Scientist: The target is the phosphate ABC transporter substrate-binding protein from Sterolibacterium sp.
Target sequence: MNNHHMKHFRARLALLALLGGLGLSGQVQAEEPIVLVATSRNVPLAQLTARQVADLFLGQSLGELKLRPIDSSDETLRERFYQRVAGLSANRARAVWARLVFATRQMPPLEMSPEEAAQQLLTTGDAITYLYRDRLPKGTKVLLVLP
Starting binder sequence: MIKILADTLIKADDVVYDAKFKGESGKEMDKKLAKAKKALQAIMKIAKDALENLKLSKGDKDALKFLYDLAKSVKKQIKN

Predicted structure:
């Protein structure tokens, strides 16, 4: 290790400390973006509660909602979704499924990229997923807003 | 076999959840996390060996892959 690398490291560290000291939740331009729970426009529902969404995505629904949940392969989005609707980490949500998988071989929602999940909202009549607000395509219906 | 793996995974995830999301800490928690890590590693090995060496139904294959992937993901949280 030479002194040239140490000088650049110290300068970068000081810059990061200054930005963090400006008091923006540690995320200067990355305020936690809004997550929307959405389905296709033609689904005959106006809204769902967080509990109804959680039950659907955790396999706890009684089948009253005829919607196909789609999980996100975006880990940050998935973690935020489950924290907001159920107060669970994404792994904890999958652990809820472990007993169902054992007992009945019912599998958790299929994971797709946010882009693929968005396309399912446009091309099928039964998909429900979660997306950041700025990624939601036009012609879909918002069922729940997660701040 | 799958029941035992699922039950073990659920218990290990409970420990990791307590540490990471409920904020529990200390020497006793560190011991629990070390045991959970070993259990998660064992789940991964057993599930992988079964997938490679046994004739399994599609449902059993799917269940074992699910348990393997989840165990790997939970184990990753112990280092974070």
């Amino acid at each position: 290790m030479n002194n040239h690398h140490m000088k650049h490291f110290r300068a970068r560290l000081a810059l990061l400390a200054l930005l963090g000291g400006l008091g923006l939740s540690g995320q200067v331009q990355a305020e936690e973006p809004i997550v929307l729970v959405a389905t296709s426009r033609n689904v005959p529902l106006a809204q769902l509660t967080a509990r109804q969404v959680a039950d659907l995505f955790l396999g706890q629904s009684l089948g009253e909602l005829k919607l196909r949940p789609i999980d996100s392969s975006d880990e940050t989005l998935r973690e935020r979704f489950y924290q907001r609707v159920a107060g669970l980490s994404a792994n904890r949500a999958r652990a809820v499924w472990a007993r169902l998988v054992f007992a009945t071989r019912q599998m958790p929602p299929l994971e797709m990229s946010p882009e693929e999940a968005a396309q399912q909202l446009l091309t099928t009549g039964d998909a429900i997923t979660y997306l950041y607000r700025d990624r939601l395509p036009k012609g879909t219906k918002v069922l729940l807003v997660l701040p | 076999m799958i029941k035992i793996l699922a039950d073990t995974l659920i218990k290990a995830d409970d420990v990791v959840y307590d540490a990471k999301f409920k904020g529990e800490s200390g020497k006793e928690m560190d011991k629990k996390l070390a045991k959970a890590k070993k259990a998660l590693q064992a789940i991964m090995k057993i599930a992988k060996d079964a997938l490679e060496n046994l004739k399994l139904s599609k449902g059993d294959k799917d269940a074992l892959k699910f348990l393997y992937d989840l165990a790997k993901s939970v184990k990753k949280q112990i280092k974070n």
Nobody has made or tested any binder we discuss here; the structures and the binding effects alike are computed predictions.

Scientist: The first trial pairs two swaps in the binder, A6→L on helix 1 and L70→F on helix 3. A6 only grazes the target's A98 and F102, while L70 lies against the target's N91, R94 and A95. Relative to the best design so far, here the starting one, would the pair be expected to raise or lower binding?

Colleague: Raise it, most likely. L6 now rests firmly on A98 and F102, and F70 keeps its old neighbors and reaches A98 too. Larger nonpolar side chains probably cover this greasy patch better, though a few contacts from I10, D13 and F66 drop out. The swaps came together, so neither earns the credit alone. Both carry forward.

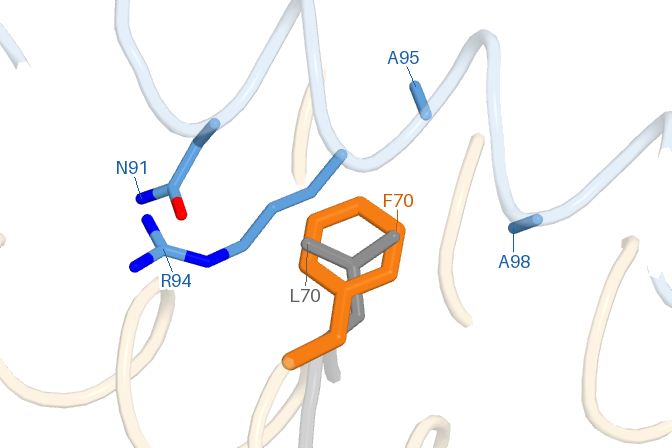
L70→F in close-up, with the old side chain gray, the new one orange and the target's N91, R94, A95 and A98 blue. In every panel, a dashed line is a polar contact in that particular model; the text counts only contacts that most of the models share.

Scientist: Next trial: D13→S, D14→S and F66→H. On helix 1, D13 and D14 each form a salt bridge with the target's R92. On helix 3, F66 sits against R94, W97, A98 and P108. Which direction does predicted binding move?

Colleague: Downward, and by a lot. The model no longer finds a dependable way to dock the binder, so there are no new contacts to read. Serine has no charge to offer R92, and histidine is more polar than phenylalanine; either change could plausibly hurt, and the trial can't separate them. The best design so far stays as it was.

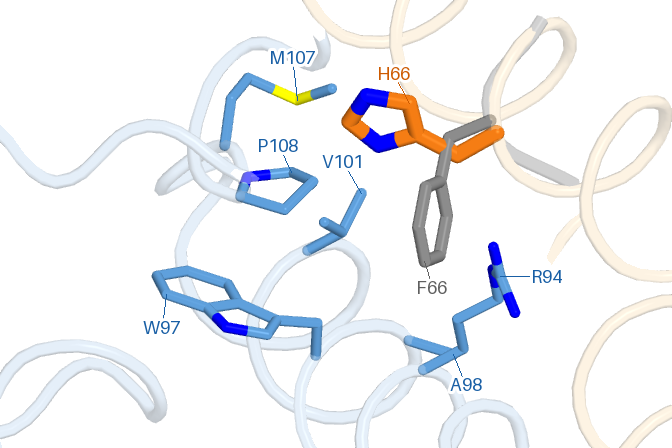
F66→H in close-up, the variant laid onto the earlier design's pose, with the target's R94, W97, A98, V101, M107 and P108.

Scientist: Now I2→M, Y17→R and F70→L. I2 makes only slight contact with the target's F102, Y17 on helix 1 lies on S89 and R92, and F70 covers N91, R94, A95 and A98. Is this variant a predicted upgrade or a downgrade?

Colleague: A downgrade, and a large one. Again the predicted complex has no reliable arrangement. R17 would bring a positive charge toward the target's positive R92, which is a likely problem, but F70→L also gives up an aromatic ring. The blame stays shared, and none of the three swaps is kept.

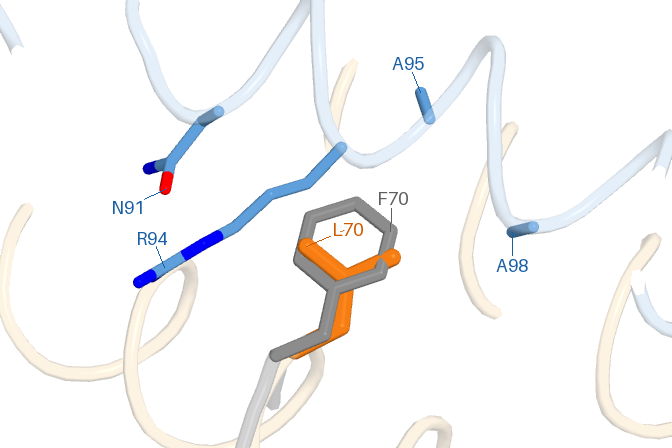
F70→L in close-up, with the target's N91, R94, A95 and A98.

Scientist: The next trial combines Y17→D with S73→Q. Y17 still lies on the target's S89 and R92. S73, on helix 3, hydrogen-bonds to N91 and R94, and its backbone also bonds to N91. Would this variant improve our predicted hit?

Colleague: No, it's a severe setback in the predictions. D17 does gain a salt bridge with R92, and D13 picks up a hydrogen bond to N91. But Q73 bonds only to R94, and V74 comes away from N91. Weaker helix 3 contacts at N91 may outweigh the new charge pair. Both swaps are dropped.

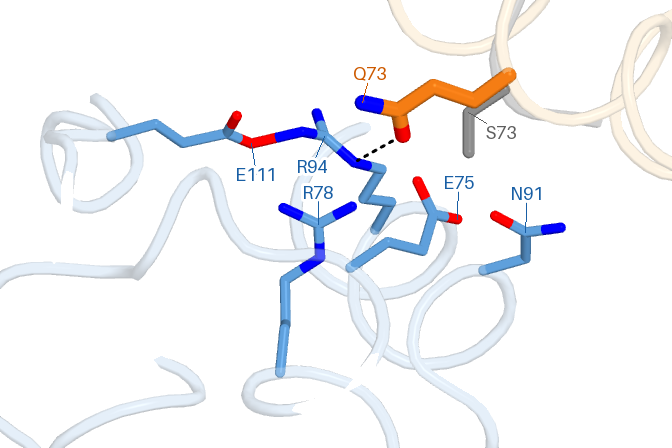
S73→Q in close-up, with the target's E75, R78, N91, R94 and E111.

Scientist: Then G59→E, D60→W and V74→H, all on helix 3. G59 comes only marginally near the target's R105, D60 forms a salt bridge with R105, and V74 rests on N91. Would you tell me whether this variant is predicted to bind more tightly or more loosely than the best design so far?

Colleague: Far more loosely, unfortunately. The model can't settle on a binding arrangement. Tryptophan removes the negative charge that D60 held against R105, which may matter, but three swaps at once leave the cause open. The best design so far is unchanged.

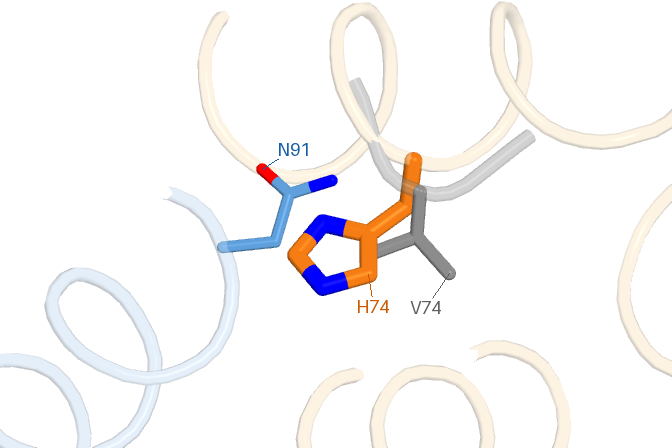
V74→H in close-up, with the target's N91.

Scientist: What about D13→E with F70→Q? D13 pairs with the target's R92, and F70 covers N91, R94, A95 and A98. Is recognition of the target predicted to suffer?

Colleague: Yes, recognition is badly compromised in the model, which offers no trustworthy complex. D13→E keeps the negative charge, whereas F70→Q trades a nonpolar ring for a polar chain, so position 70 looks the likelier culprit. That is only an inference, since the two were never separated. Neither swap is kept.

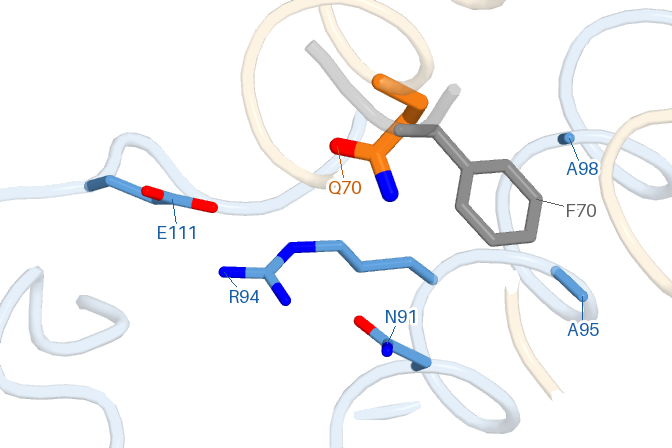
F70→Q in close-up, with the target's N91, R94, A95, A98 and E111.

Scientist: Next, F21→M, S73→E and V74→I. F21, on helix 1, lies against the target's S89. S73 hydrogen-bonds to N91 and R94, with a backbone bond to N91 as well, and V74 rests on N91. Would you expect binding to rise or fall?

Colleague: Fall, most likely, and steeply. M21 holds no lasting contact, and both E73 and I74 only skim N91. I10 also loses R99, though D13 gains a hydrogen bond to N91. The contacts show a looser interface without saying which swap loosens it. E73 might have been expected to suit the positive R94, yet no such pairing appears. The design stays as it was.

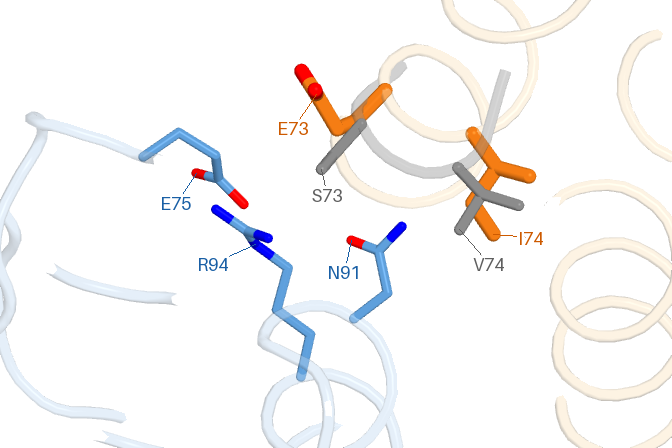
S73→E and V74→I in close-up, with the target's E75, N91 and R94.

Scientist: A single swap this time, F21→Y. F21 lies against the target's S89. Which way does predicted binding go?

Colleague: Upward. Y21 still lies on S89, and it now packs against E79 and hydrogen-bonds to it. The likely reason is simple: tyrosine keeps the ring and adds a hydroxyl that can partner a charged neighbor. With nothing else changed, the predicted gain belongs to this swap, and Y21 joins the best design so far.

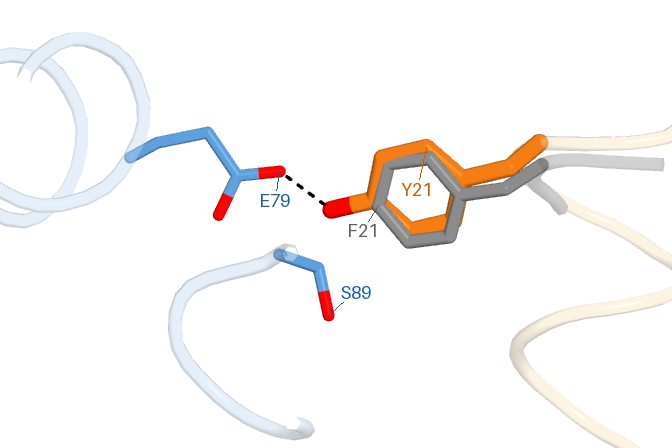
F21→Y in close-up, with the target's E79 and S89.

Scientist: Now A63→G and V74→F, both on helix 3. A63 touches the target's F102, and V74 rests on N91. Predicted upgrade or downgrade?

Colleague: A steep downgrade. G63 has only a faint touch on V101 and F102, while F74 still lies on N91. Elsewhere, F66 loses R94 and F70 loses A98. Glycine has no side chain to fill the space, and the larger F74 may disturb its neighbors, but the trial can't apportion the damage. Both are left out.

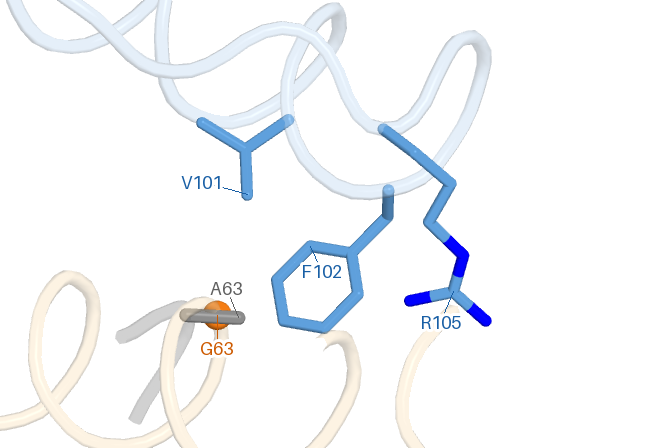
A63→G in close-up, with the target's V101, F102 and R105.

Scientist: Next is S73→K by itself. S73 hydrogen-bonds to the target's N91 and R94 and packs against R94. Would this improve our predicted hit?

Colleague: No, it's a setback, though a milder one than most of those before it. K73 still packs against R94, but the hydrogen bonds are gone and two positive charges now sit close together. That repulsion is a plausible cause. S73 stays.

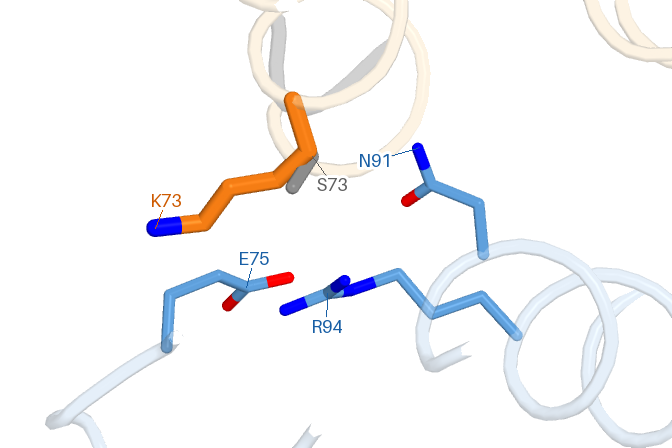
S73→K in close-up, with the target's E75, N91 and R94.

Scientist: Then three swaps on helix 3: A63→V, F66→Y and Q77→D. A63 touches the target's F102. F66 covers R94, W97, A98 and P108, and Q77 hydrogen-bonds to N91. More tightly or more loosely, by prediction?

Colleague: More tightly than the best design so far. Y66 keeps all of F66's neighbors and adds a hydrogen bond to the backbone of R94. V63 now packs on V101 instead of F102, and D77 keeps the bond to N91. The extra hydroxyl at 66 probably helps, but the gain belongs to the set. All three carry forward.

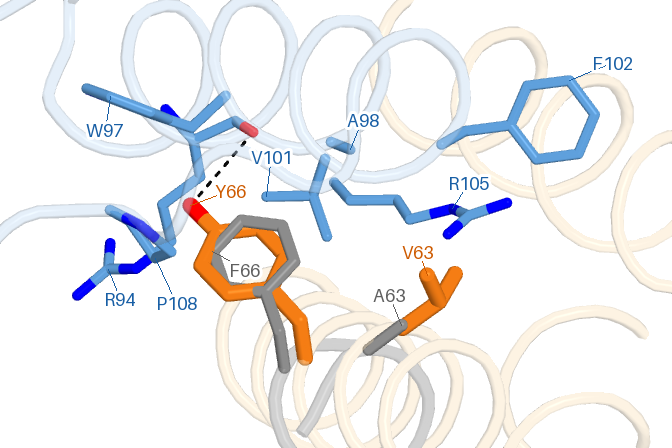
F66→Y and A63→V in close-up, with the target's R94, W97, A98, V101, F102, R105 and P108.

Scientist: Staying at that position, the next trial is Y66→Q alone. Y66 packs on the target's R94, W97, A98 and P108 and bonds to R94's backbone. Does the swap compromise predicted recognition?

Colleague: Yes, severely. Q66 keeps only A98. Glutamine is polar but has no aromatic ring, so it likely can't replace the broad nonpolar cover. As a lone swap, this ties the predicted loss directly to position 66. Y66 remains.

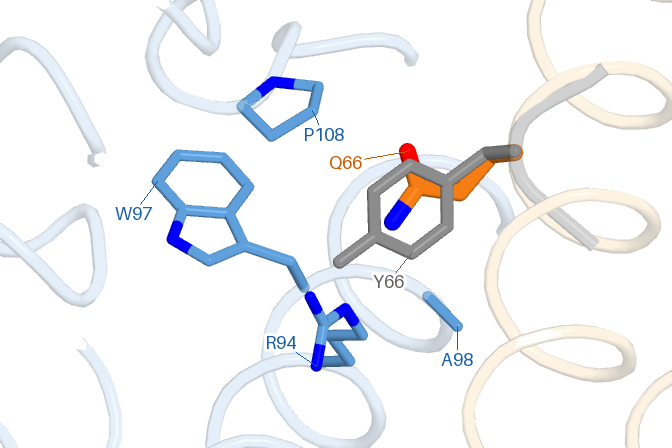
Y66→Q in close-up, with the target's R94, W97, A98 and P108.

Scientist: S73→K comes up again, now on the updated design. S73 still hydrogen-bonds to the target's N91 and R94 and packs on R94. Should binding rise or fall?

Colleague: Neither; it would likely stay about the same. K73 again crowds the positive R94, but this time it also forms a salt bridge with the target's E75. That attraction may offset the repulsion and the lost hydrogen bonds. With no predicted gain, the best design so far keeps S73.

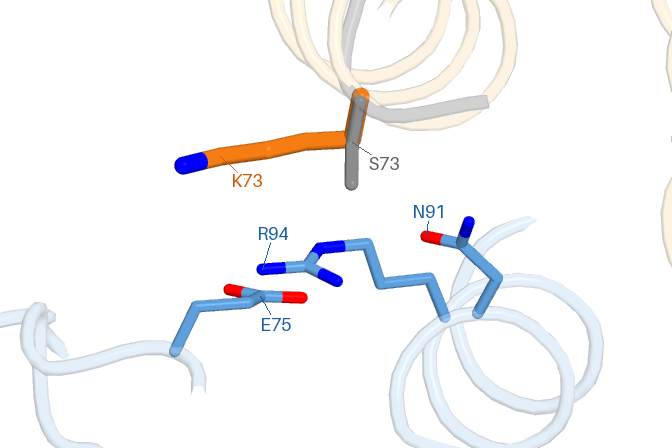
S73→K in the updated design in close-up, with the target's E75, N91 and R94.

Scientist: Back to helix 1, with D14→Y and Y17→I. D14 forms a salt bridge with the target's R92, and Y17 packs on the same residue. Where does predicted binding head?

Colleague: Sharply downward, with no believable docked arrangement. The pair removes a negative charge and an aromatic ring that both engage R92, a likely though unseparated cause. D14 and Y17 stay.

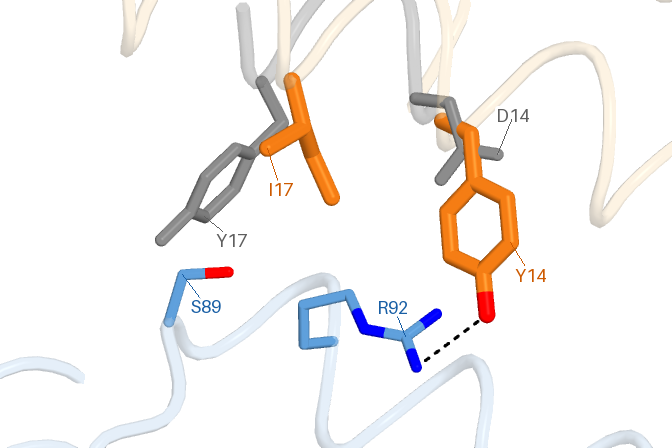
D14→Y and Y17→I in close-up, with the target's S89 and R92.

Scientist: Next, K20→A on helix 1 with V74→H on helix 3. K20 has no lasting contact with the target; V74 rests on N91. Is this a predicted upgrade or a downgrade?

Colleague: A downgrade, again a large one, and the docking becomes unreliable. Since K20 wasn't touching anything steadily, suspicion falls on V74→H, which puts a more polar ring where a small nonpolar side chain sat. The trial doesn't prove it. Neither swap is adopted.

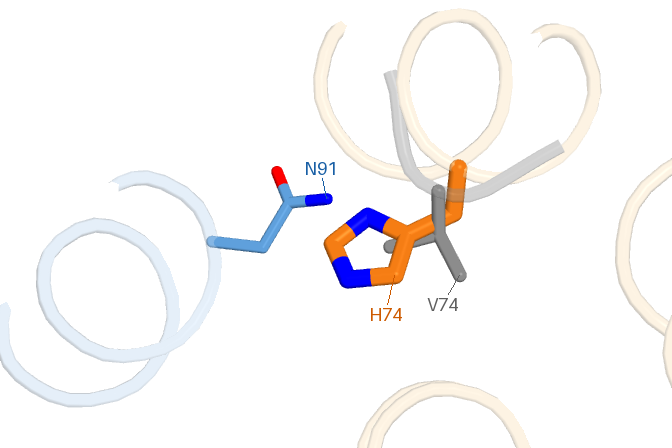
V74→H in close-up, the variant laid onto the earlier design's pose, with the target's N91.

Scientist: Now I10→L and D13→N, both on helix 1. I10 packs on the target's R99, and D13 forms a salt bridge with R92. Would this variant improve our predicted hit?

Colleague: Yes, an improvement. L10 reaches A95 as well as R99, while N13 gives up the salt bridge, packs on N91 and hydrogen-bonds to its backbone. D14 still pairs with R92, which may be why losing D13's charge is tolerable. The swaps share the credit, and both are kept.

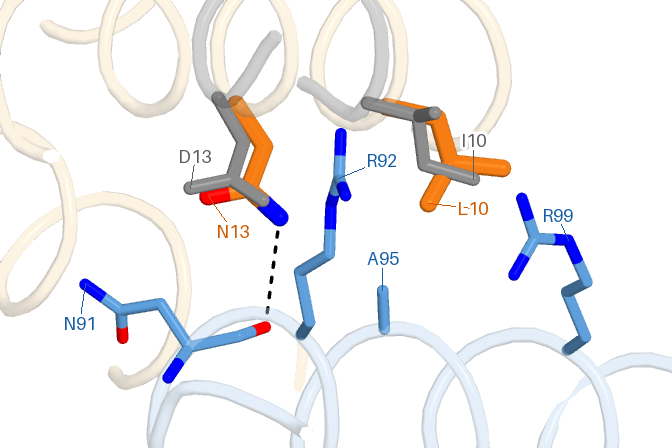
D13→N and I10→L in close-up, with the target's N91, R92, A95 and R99.

Scientist: And L10→F, Y17→Q and D62→N? L10 packs on the target's A95 and R99, Y17 on S89 and R92, and D62, on helix 3, on M107. Tighter or looser, by prediction?

Colleague: Looser than the best design so far, though not drastically. Oddly, the contacts look healthy: F10 adds A98, Q17 hydrogen-bonds to S89 and touches N91 and R92, and N62 stays on M107. D18 even gains a salt bridge with R92, and G59's backbone bonds to R105. The contacts don't explain the drop, so I'd leave the cause open. All three swaps are dropped.

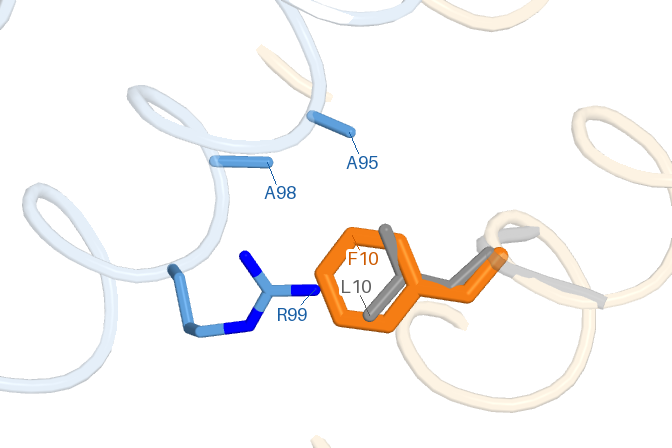
L10→F in close-up, with the target's A95, A98 and R99.

Scientist: So which design finishes on top?

Colleague: The one carrying L10 and N13, along with the earlier gains L6, Y21, V63, Y66, F70 and D77. It is predicted to bind far better than the start, with a confidently modelled interface.
Final binder sequence: MIKILLDTLLKANDVVYDAKYKGESGKEMDKKLAKAKKALQAIMKIAKDALENLKLSKGDKDVLKYLYDFAKSVKKDIKN

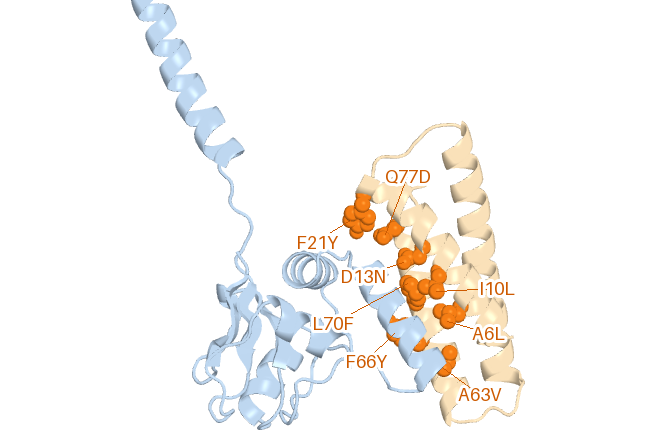
The whole final complex, with the target pale blue, the binder pale orange, and the side chains that differ from the start shown as orange spheres.

Scientist: What does this target want from a binder?

Colleague: The predictions favor a nonpolar, partly aromatic center with polar and charged partners around it. Position 66 is the clearest case: an aromatic ring over the target's R94, W97, A98 and P108, ideally tyrosine, and not glutamine. Position 70 also seems to want a ring, since leucine and glutamine appear only in losing combinations there, though never alone. Around them, leucine at 6 and 10 and valine at 63 suit the nonpolar surface near A95, A98, V101 and F102.

At 21, tyrosine is favored on its own evidence, because it reaches E79. At 14, keep an acid facing R92, and at 60 one facing R105; every trial that removes either charge loses, always with other swaps alongside. Position 13 is more forgiving, since asparagine works there with L10. Position 17 favors tyrosine: arginine, aspartate, isoleucine and glutamine all sit in losing sets, even where new contacts form.

At 73, serine is the safe choice near N91 and R94, as lysine does no better than break even. At 74, small, nonpolar valine is best left alone, and at 77 aspartate keeps the bond to N91.

What to avoid, then, is polar side chains in place of the central rings, and extra positive charge beside R92 or R94 unless an acid such as E75 can balance it.